Minibinder mutations against a Micrarchaeota DJ-1/PfpI domain protein

The target is a DJ-1/PfpI domain-containing protein from unclassified Candidatus Micrarchaeota.

Target sequence: MAGVAGMKKVLFVIAPTDYQDIELAEPMAKIAKAGCEIVVASTRAGTARGVFGGSVQAQALPKSSEGFDAVVFIGGGGVEEHLLYCNASVLALTKDFASKGKLVAAICIGPRILAKAGVVQGKRVAAFPDEETIEMLRSAGANYTGAPVERDGRIITADGPSSARAFGRAISEAI

Starting binder sequence: NEKRREFQLELKELRKSFRDRFREARERGDYEALKEIAKEMLKEVKKILEKYKNHPKFPKIKAEQLISEIEVEIKRAEEKQ

Structure prediction before any mutation:
Amino acid sequence: MAGVAGMKKVLFVIAPTDYQDIELAEPMAKIAKAGCEIVVASTRAGTARGVFGGSVQAQALPKSSEGFDAVVFIGGGGVEEHLLYCNASVLALTKDFASKGKLVAAICIGPRILAKAGVVQGKRVAAFPDEETIEMLRSAGANYTGAPVERDGRIITADGPSSARAFGRAISEAI
Amino acid sequence: NEKRREFQLELKELRKSFRDRFREARERGDYEALKEIAKEMLKEVKKILEKYKNHPKFPKIKAEQLISEIEVEIKRAEEKQ
């Protein structure tokens, strides 16, 4: 659109240890290629470590969605180990993005965060297909579909690292 | 129930036991080492899956997903060689 300018800014949220390397790397690559600014945050500022030896400098979680166009929650065993879906700051941030109509995305067991934040009622969602994740989503009123990637309005979800490229593509297309 | 917890703990401990080895190999850019570490981890995850194969209430899908993730990591390491 003529007259629409400005770089989109995308927030990635990862566990401080055992974030899923592939689930971070693939969407980041797509979003960077689309010309977006990327910020990586965690529940602890500093060097975050992936399951497969990756590392990234993470800032502390922002207090709100102000200045961001999207939030992307990355999976990995660290989401469960650090109980990101029970963290009050993570849940409040998720609610703020959703309440402002901003894009909220999550992959693998990251959708547990969306369920606990109460932002997926009535939405079609994908997720890692373990019983605990599915039960959290259904208890939150979501329609777990078993698809590799789902987009329902401003919610984008995916089932794991094999879908990370498609997940990143869906986010870049939704902006 | 107790078998479910034991299985989940074994996977968690397995990830912890490989974390520093992956980090060190990646920091030195040793993609052959990354590939070999991933193959070793794959073997260990398969041992855990075999150990619990007769306990139908354990969450084997978590081990199967980790196997898939490791296979992708092996492929990436091969591409970087």

All structures and binding outcomes here are computed predictions, not experimental measurements.

Variant 1 changes the binder's arginine 15 to aspartate, arginine 26 to tyrosine and glutamate 73 to aspartate, and is predicted to impair binding severely. It has no reliable pose. In the starting binder, the working design for now, helix 1 uses Arg15 to form a salt bridge with target Asp18 and touch Val51, while Arg26 and Glu73 meet target Phe52. Asp15 may repel Asp18, but its effect is not isolated.

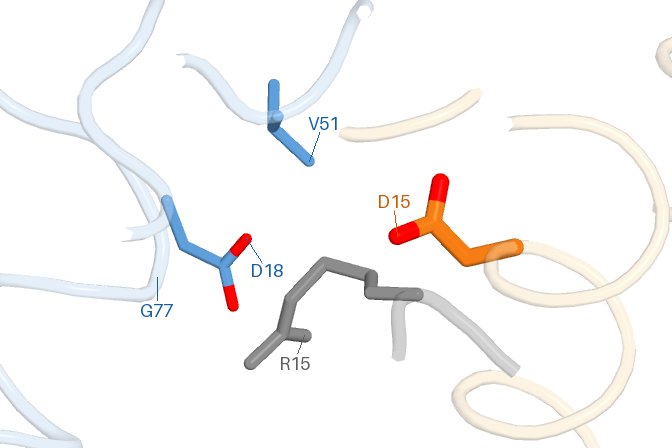
Arginine 15 to aspartate near target Asp18, Val51 and Gly77, with the old side chain gray, the new one orange and target residues blue. The close-ups each come from a single predicted structure, whose polar contacts are dashed; the text follows the consensus of the predictions, so the two can differ.

Variant 2, lysine 12 to histidine with arginine 15 to tyrosine, underperforms in silico. Two helix 1 cations are replaced: Lys12, which lay against target Glu81, and Arg15, the partner of target Asp18. The pose is too uncertain to show what the new rings do.

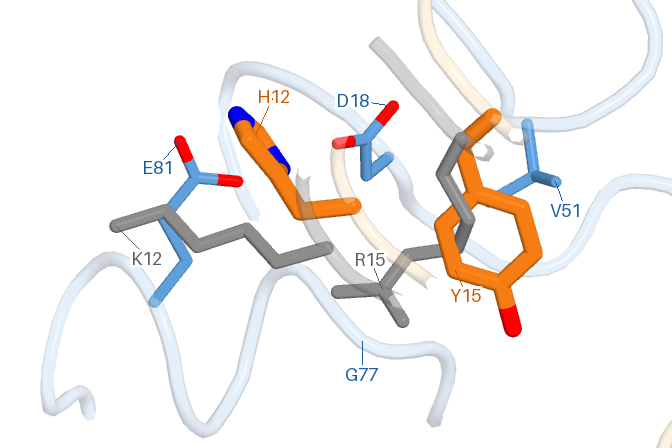
Arginine 15 to tyrosine and lysine 12 to histidine, with target Asp18, Val51, Gly77 and Glu81.

Variant 3 combines arginine 15 to lysine, isoleucine 70 to phenylalanine and glutamate 73 to lysine. It is predicted to destabilize the complex greatly, and no dependable pose emerges. Lys15 preserves the charge, so suspicion falls more on the helix 3 mutations, which add bulk and reverse a charge where the binder rested on target Phe52.

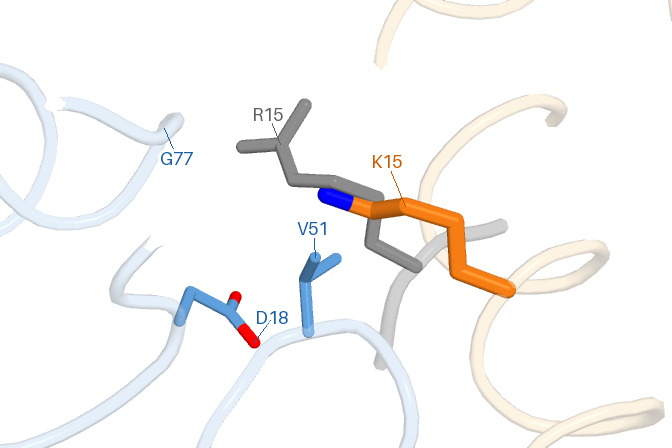
Arginine 15 to lysine beside target Asp18, Val51 and Gly77.

Variant 4, lysine 62 to glutamine and glutamate 73 to aspartate, underperforms badly in silico, with no trustworthy pose. Glutamine cannot reproduce Lys62's salt bridge to target Glu80, and the shorter Asp73 may reach target Phe52 less well. Either could contribute.

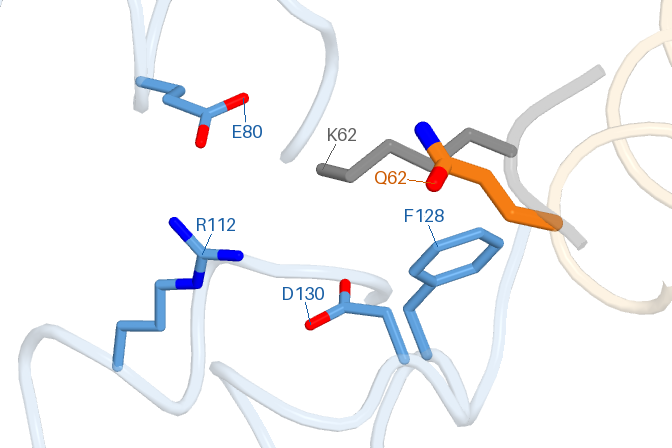
Lysine 62 to glutamine, overlaid on the earlier design's pose, with target Glu80, Arg112, Phe128 and Asp130.

Variant 5 takes arginine 26 to asparagine and glutamate 73 to serine, leaving predicted binding about the same. Asn26 still touches target Gly53 but loses the hydrogen bond to the Phe52 backbone, and Ser73 stays against Phe52. Neither long, charged side chain seems essential. The working design is unchanged.

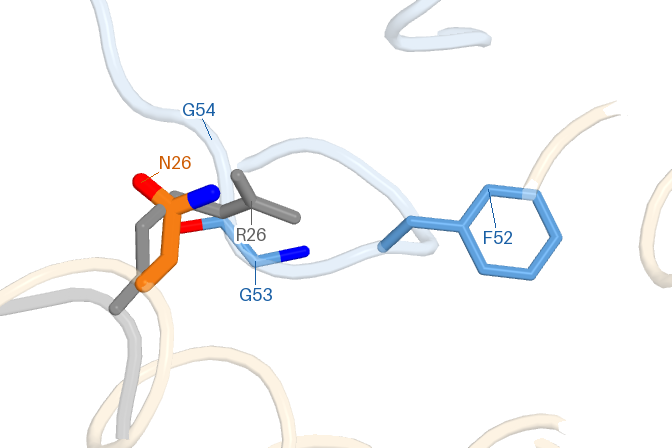
Arginine 26 to asparagine near target Phe52, Gly53 and Gly54.

Variant 6, lysine 12 to valine, performs much like the working design in silico and is not kept. The short valine gives up the contact with target Glu81, suggesting that it matters little, although a new salt bridge from binder Glu79 to target Arg165 may compensate.

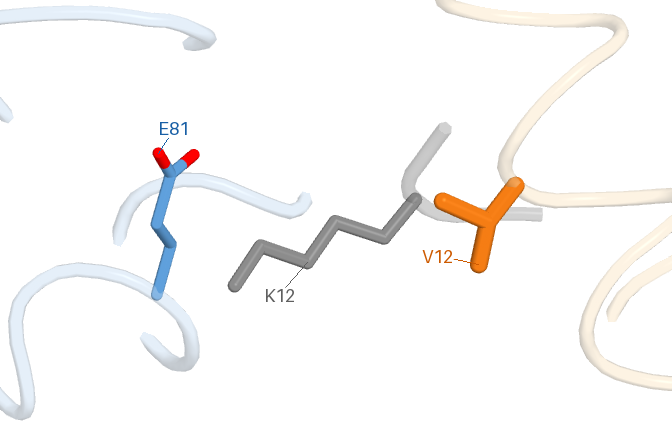
Lysine 12 to valine opposite target Glu81.

In variant 7, isoleucine 70 to tryptophan is predicted to impair binding severely. Ile70 sat against target Phe52, whereas the tryptophan variant has no convincing pose. Together with variant 3, this suggests too little room for an aromatic ring.

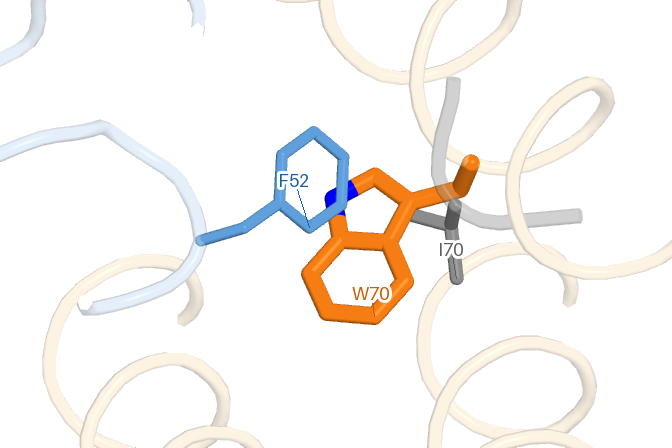
Isoleucine 70 to tryptophan beside target Phe52.

Variant 8 changes arginine 26 to lysine, methionine 41 to isoleucine and valine 72 to leucine, and is predicted to destabilize the complex. Lys26 only grazes target Asp21 and Phe52, without the backbone hydrogen bond, and position 41 in helix 2 loses its faint Phe52 contact. Leu72 reaches target Pro161 as well as Ile22, but binder Glu27 loses its salt bridge to target Arg49. No single cause stands out.

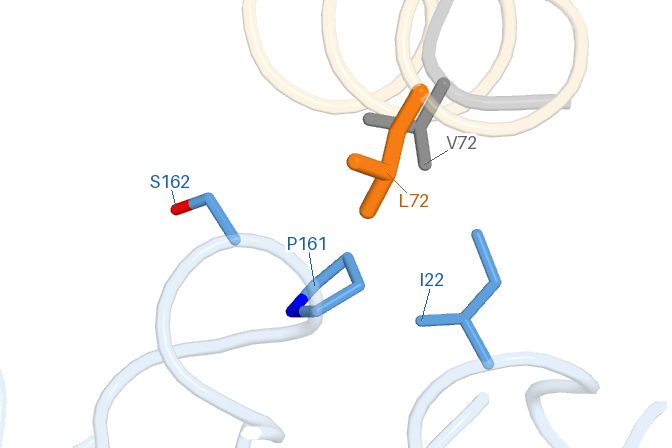
Valine 72 to leucine with target Ile22, Pro161 and Ser162.

Variant 9, arginine 15 to tyrosine with arginine 76 to asparagine, underperforms in silico. Tyr15 still touches target Val51 but cannot form the salt bridge to Asp18. On helix 3, Asn76 loses both target Ile22 and the salt bridge to Glu26, probably because it is too short. Binder Lys62 also parts from target Glu80.

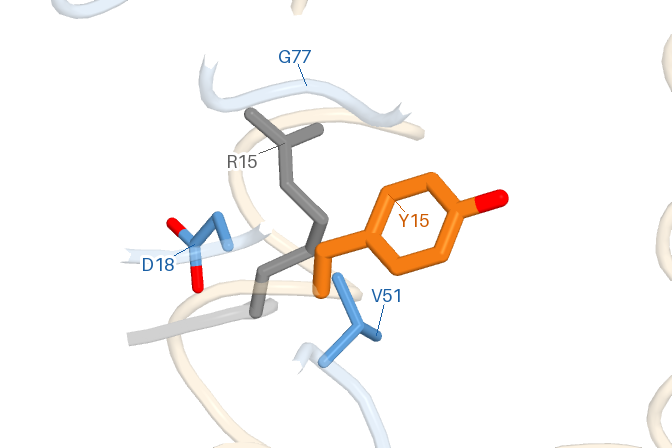
Arginine 15 to tyrosine near target Asp18, Val51 and Gly77.

Variant 10, glutamine 8 to methionine with arginine 15 to isoleucine, is predicted to improve binding and becomes the working design. Met8 makes no lasting contact and Ile15 only brushes target Asp18 and Val51, so the old salt bridge is dispensable here. The gain may come from helix 3, where binder Val72 now meets target Ser162, and Arg76 and Glu79 engage target Arg165. Neither mutation can be credited separately.

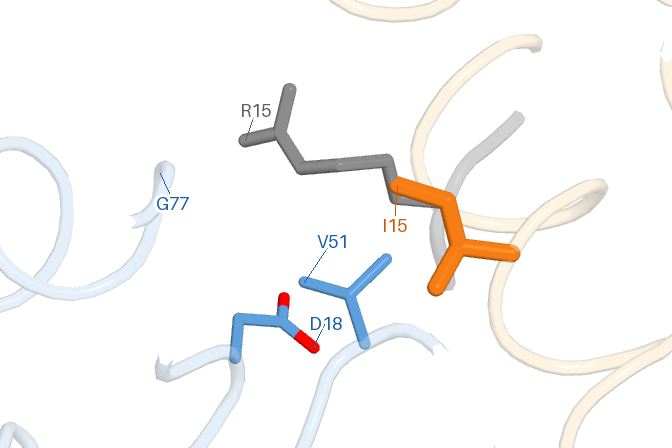
Arginine 15 to isoleucine near target Asp18, Val51 and Gly77.

Variant 11, lysine 62 to methionine, is predicted to destabilize the complex greatly. Met62 leans on target Phe128 and escapes the like charge of Arg112, but forfeits the salt bridge to Glu80. Binder Arg76 also stops packing against target Glu26 and Arg165. With these neighbors, the lysine may help hold helix 3 in position.

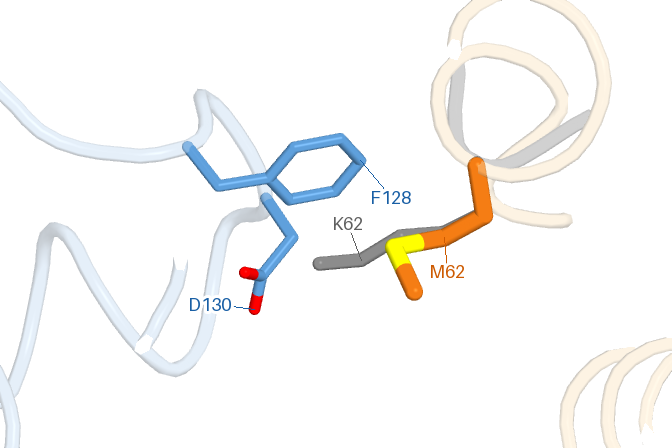
Lysine 62 to methionine, with the old binder overlaid on the new pose, beside target Phe128 and Asp130.

Variant 12 brings proline 56 to serine, lysine 62 to asparagine and glutamate 73 to arginine, and is predicted to impair binding. Position 56, in a loop, stays off the target, and Arg73 keeps the glutamate's contacts with target Ile22 and Phe52. The likeliest cost is Asn62, which trades the salt bridge for glancing contact with target Gly77 and Glu80.

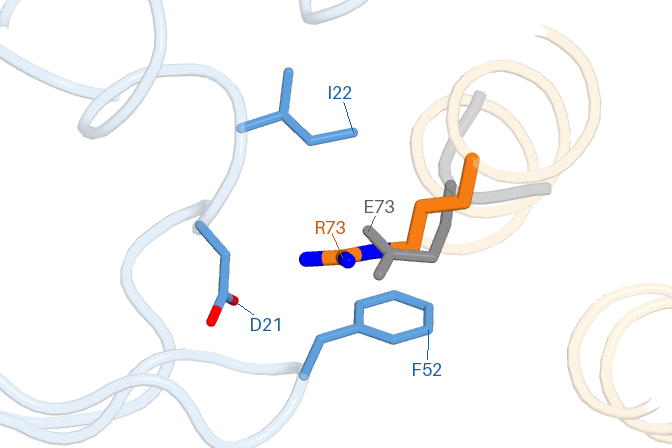
Glutamate 73 to arginine with target Asp21, Ile22 and Phe52.

Variant 13, isoleucine 61 to glycine, outperforms the working design in silico and replaces it. Neither residue at this helix 3 position touches the target consistently in these models. Binder Arg76 gains contact with target Ile22, but the contacts do not really explain the improvement.

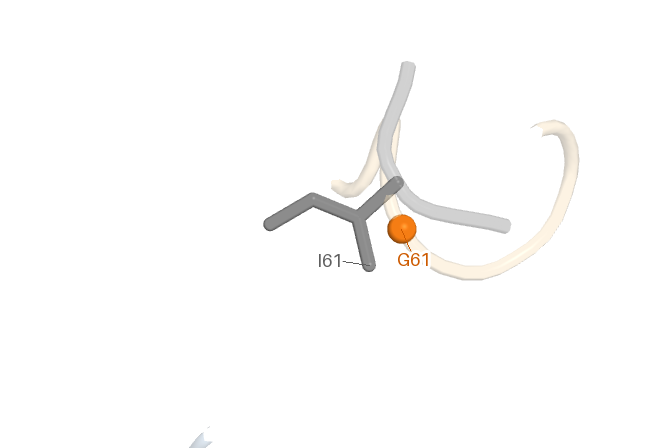
Isoleucine 61 to glycine, with no target residue near enough to draw.

Variant 14 changes lysine 62 to methionine, glutamate 64 to methionine and glutamine 65 to leucine. It is predicted to stabilize the complex, and all three mutations are carried forward. Gln65 lay against target Phe128, whereas Leu65 also reaches Gly76, Cys108 and Ile109, a largely nonpolar patch suited to leucine. Met62 rests on target Glu80 and Ile109, and Met64 skims Phe128. Binder Arg4 now forms salt bridges with target Glu80 and Glu132. This packing and charge pairing may explain why Met62 is accommodated here, unlike in variant 11, though Gly61 also differs.

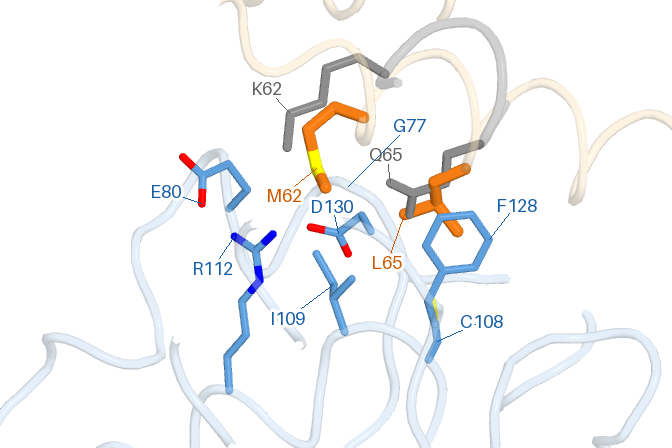
Glutamine 65 to leucine and lysine 62 to methionine among target Gly77, Glu80, Cys108, Ile109, Arg112, Phe128 and Asp130.

Variant 15, arginine 26 to lysine with valine 72 to histidine, has little effect on predicted binding and is not adopted. Lys26 preserves the hydrogen bond to the target's Phe52 backbone. His72 keeps target Pro161 and Ser162 but loses Ile22, which binder Arg76 picks up.

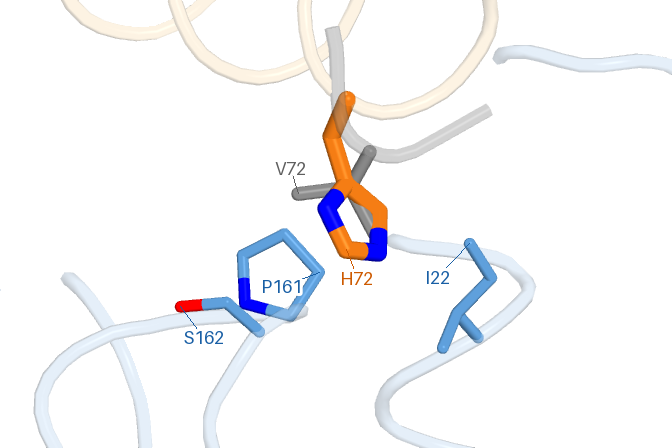
Valine 72 to histidine near target Ile22, Pro161 and Ser162.

Variant 16, valine 72 to histidine alone, is level with the working design in silico and is set aside. Binder Arg76 again takes over target Ile22, giving up its hydrogen bond to the Pro161 backbone and its contact with the like-charged Arg165. These exchanges appear to cancel.

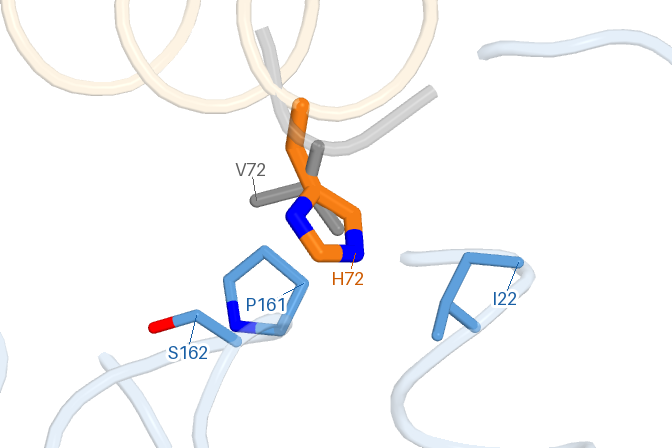
Valine 72 to histidine, with target Ile22, Pro161 and Ser162 drawn.

Variant 17, arginine 26 to tyrosine and arginine 76 to tyrosine, leaves the predicted stability of the complex essentially unchanged and is not kept. Tyr26 loses the backbone hydrogen bond and only brushes target Phe52. Tyr76 replaces the salt bridge to target Glu26 with hydrogen bonds to Glu26 and Arg165, and touches Ile22. Reach and hydrogen bonding may therefore matter more than charge at position 76.

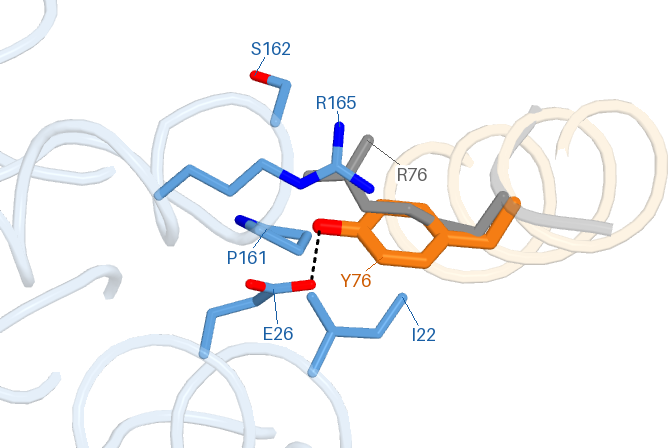
Arginine 76 to tyrosine among target Ile22, Glu26, Pro161, Ser162 and Arg165.

Variant 18, arginine 23 to alanine, makes no appreciable difference in silico, so the working design stands. Alanine keeps the contact with target Gly53, and binder Asp20 gains a salt bridge to target Arg49. The long side chain seems unnecessary at this helix 1 position.

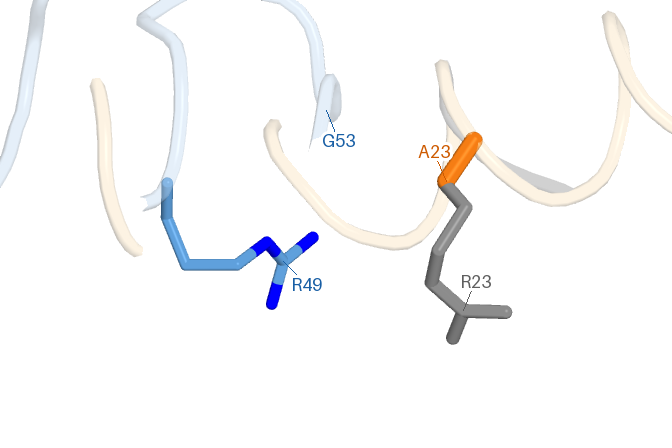
Arginine 23 to alanine near target Arg49 and Gly53.

The best design is variant 14, which carries Met8, Ile15, Gly61, Met62, Met64 and Leu65. It far outperforms the starting binder in silico, and its interface is predicted with confidence.

Final binder sequence: NEKRREFMLELKELIKSFRDRFREARERGDYEALKEIAKEMLKEVKKILEKYKNHPKFPKGMAMLLISEIEVEIKRAEEKQ

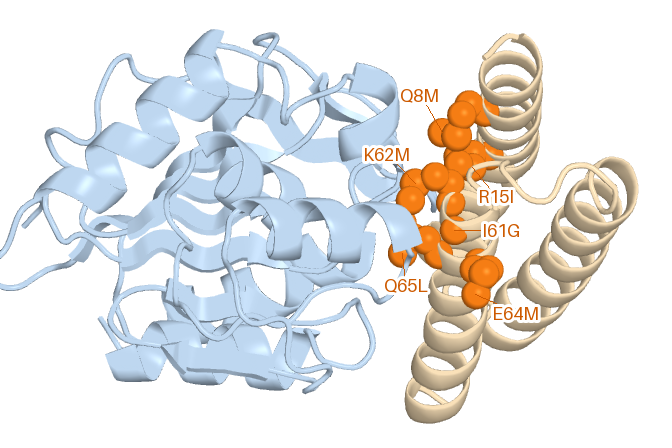
The final complex, with the target pale blue, the binder pale orange and side chains that differ from the start as orange spheres.

The predictions favor a binder whose helices 1 and 3 surround target Phe52 with Phe22, Glu69, Ile70 and Glu73, keeping isoleucine at 70 and avoiding aromatic bulk there. They favor nonpolar packing by Leu65 and Met62 around target Ile109, modelled with Gly61 and Met64 nearby, and isoleucine at 15, paired with Met8, against target Val51. Charged binder residues line the margins: Arg4 pairs with target Glu80 and Glu132, Arg19 with Asp18, and Glu79 with Arg165. Binder position 76 appears to need a long side chain that can hydrogen-bond to target Glu26, such as arginine or tyrosine. Binder positions 12, 23, 26, 72 and 73 tolerate some substitutions, but every variant with Tyr15 or Asp73 underperforms in silico, always alongside other mutations. The predictions also argue against removing Lys62 unless the neighboring nonpolar packing comes with the change.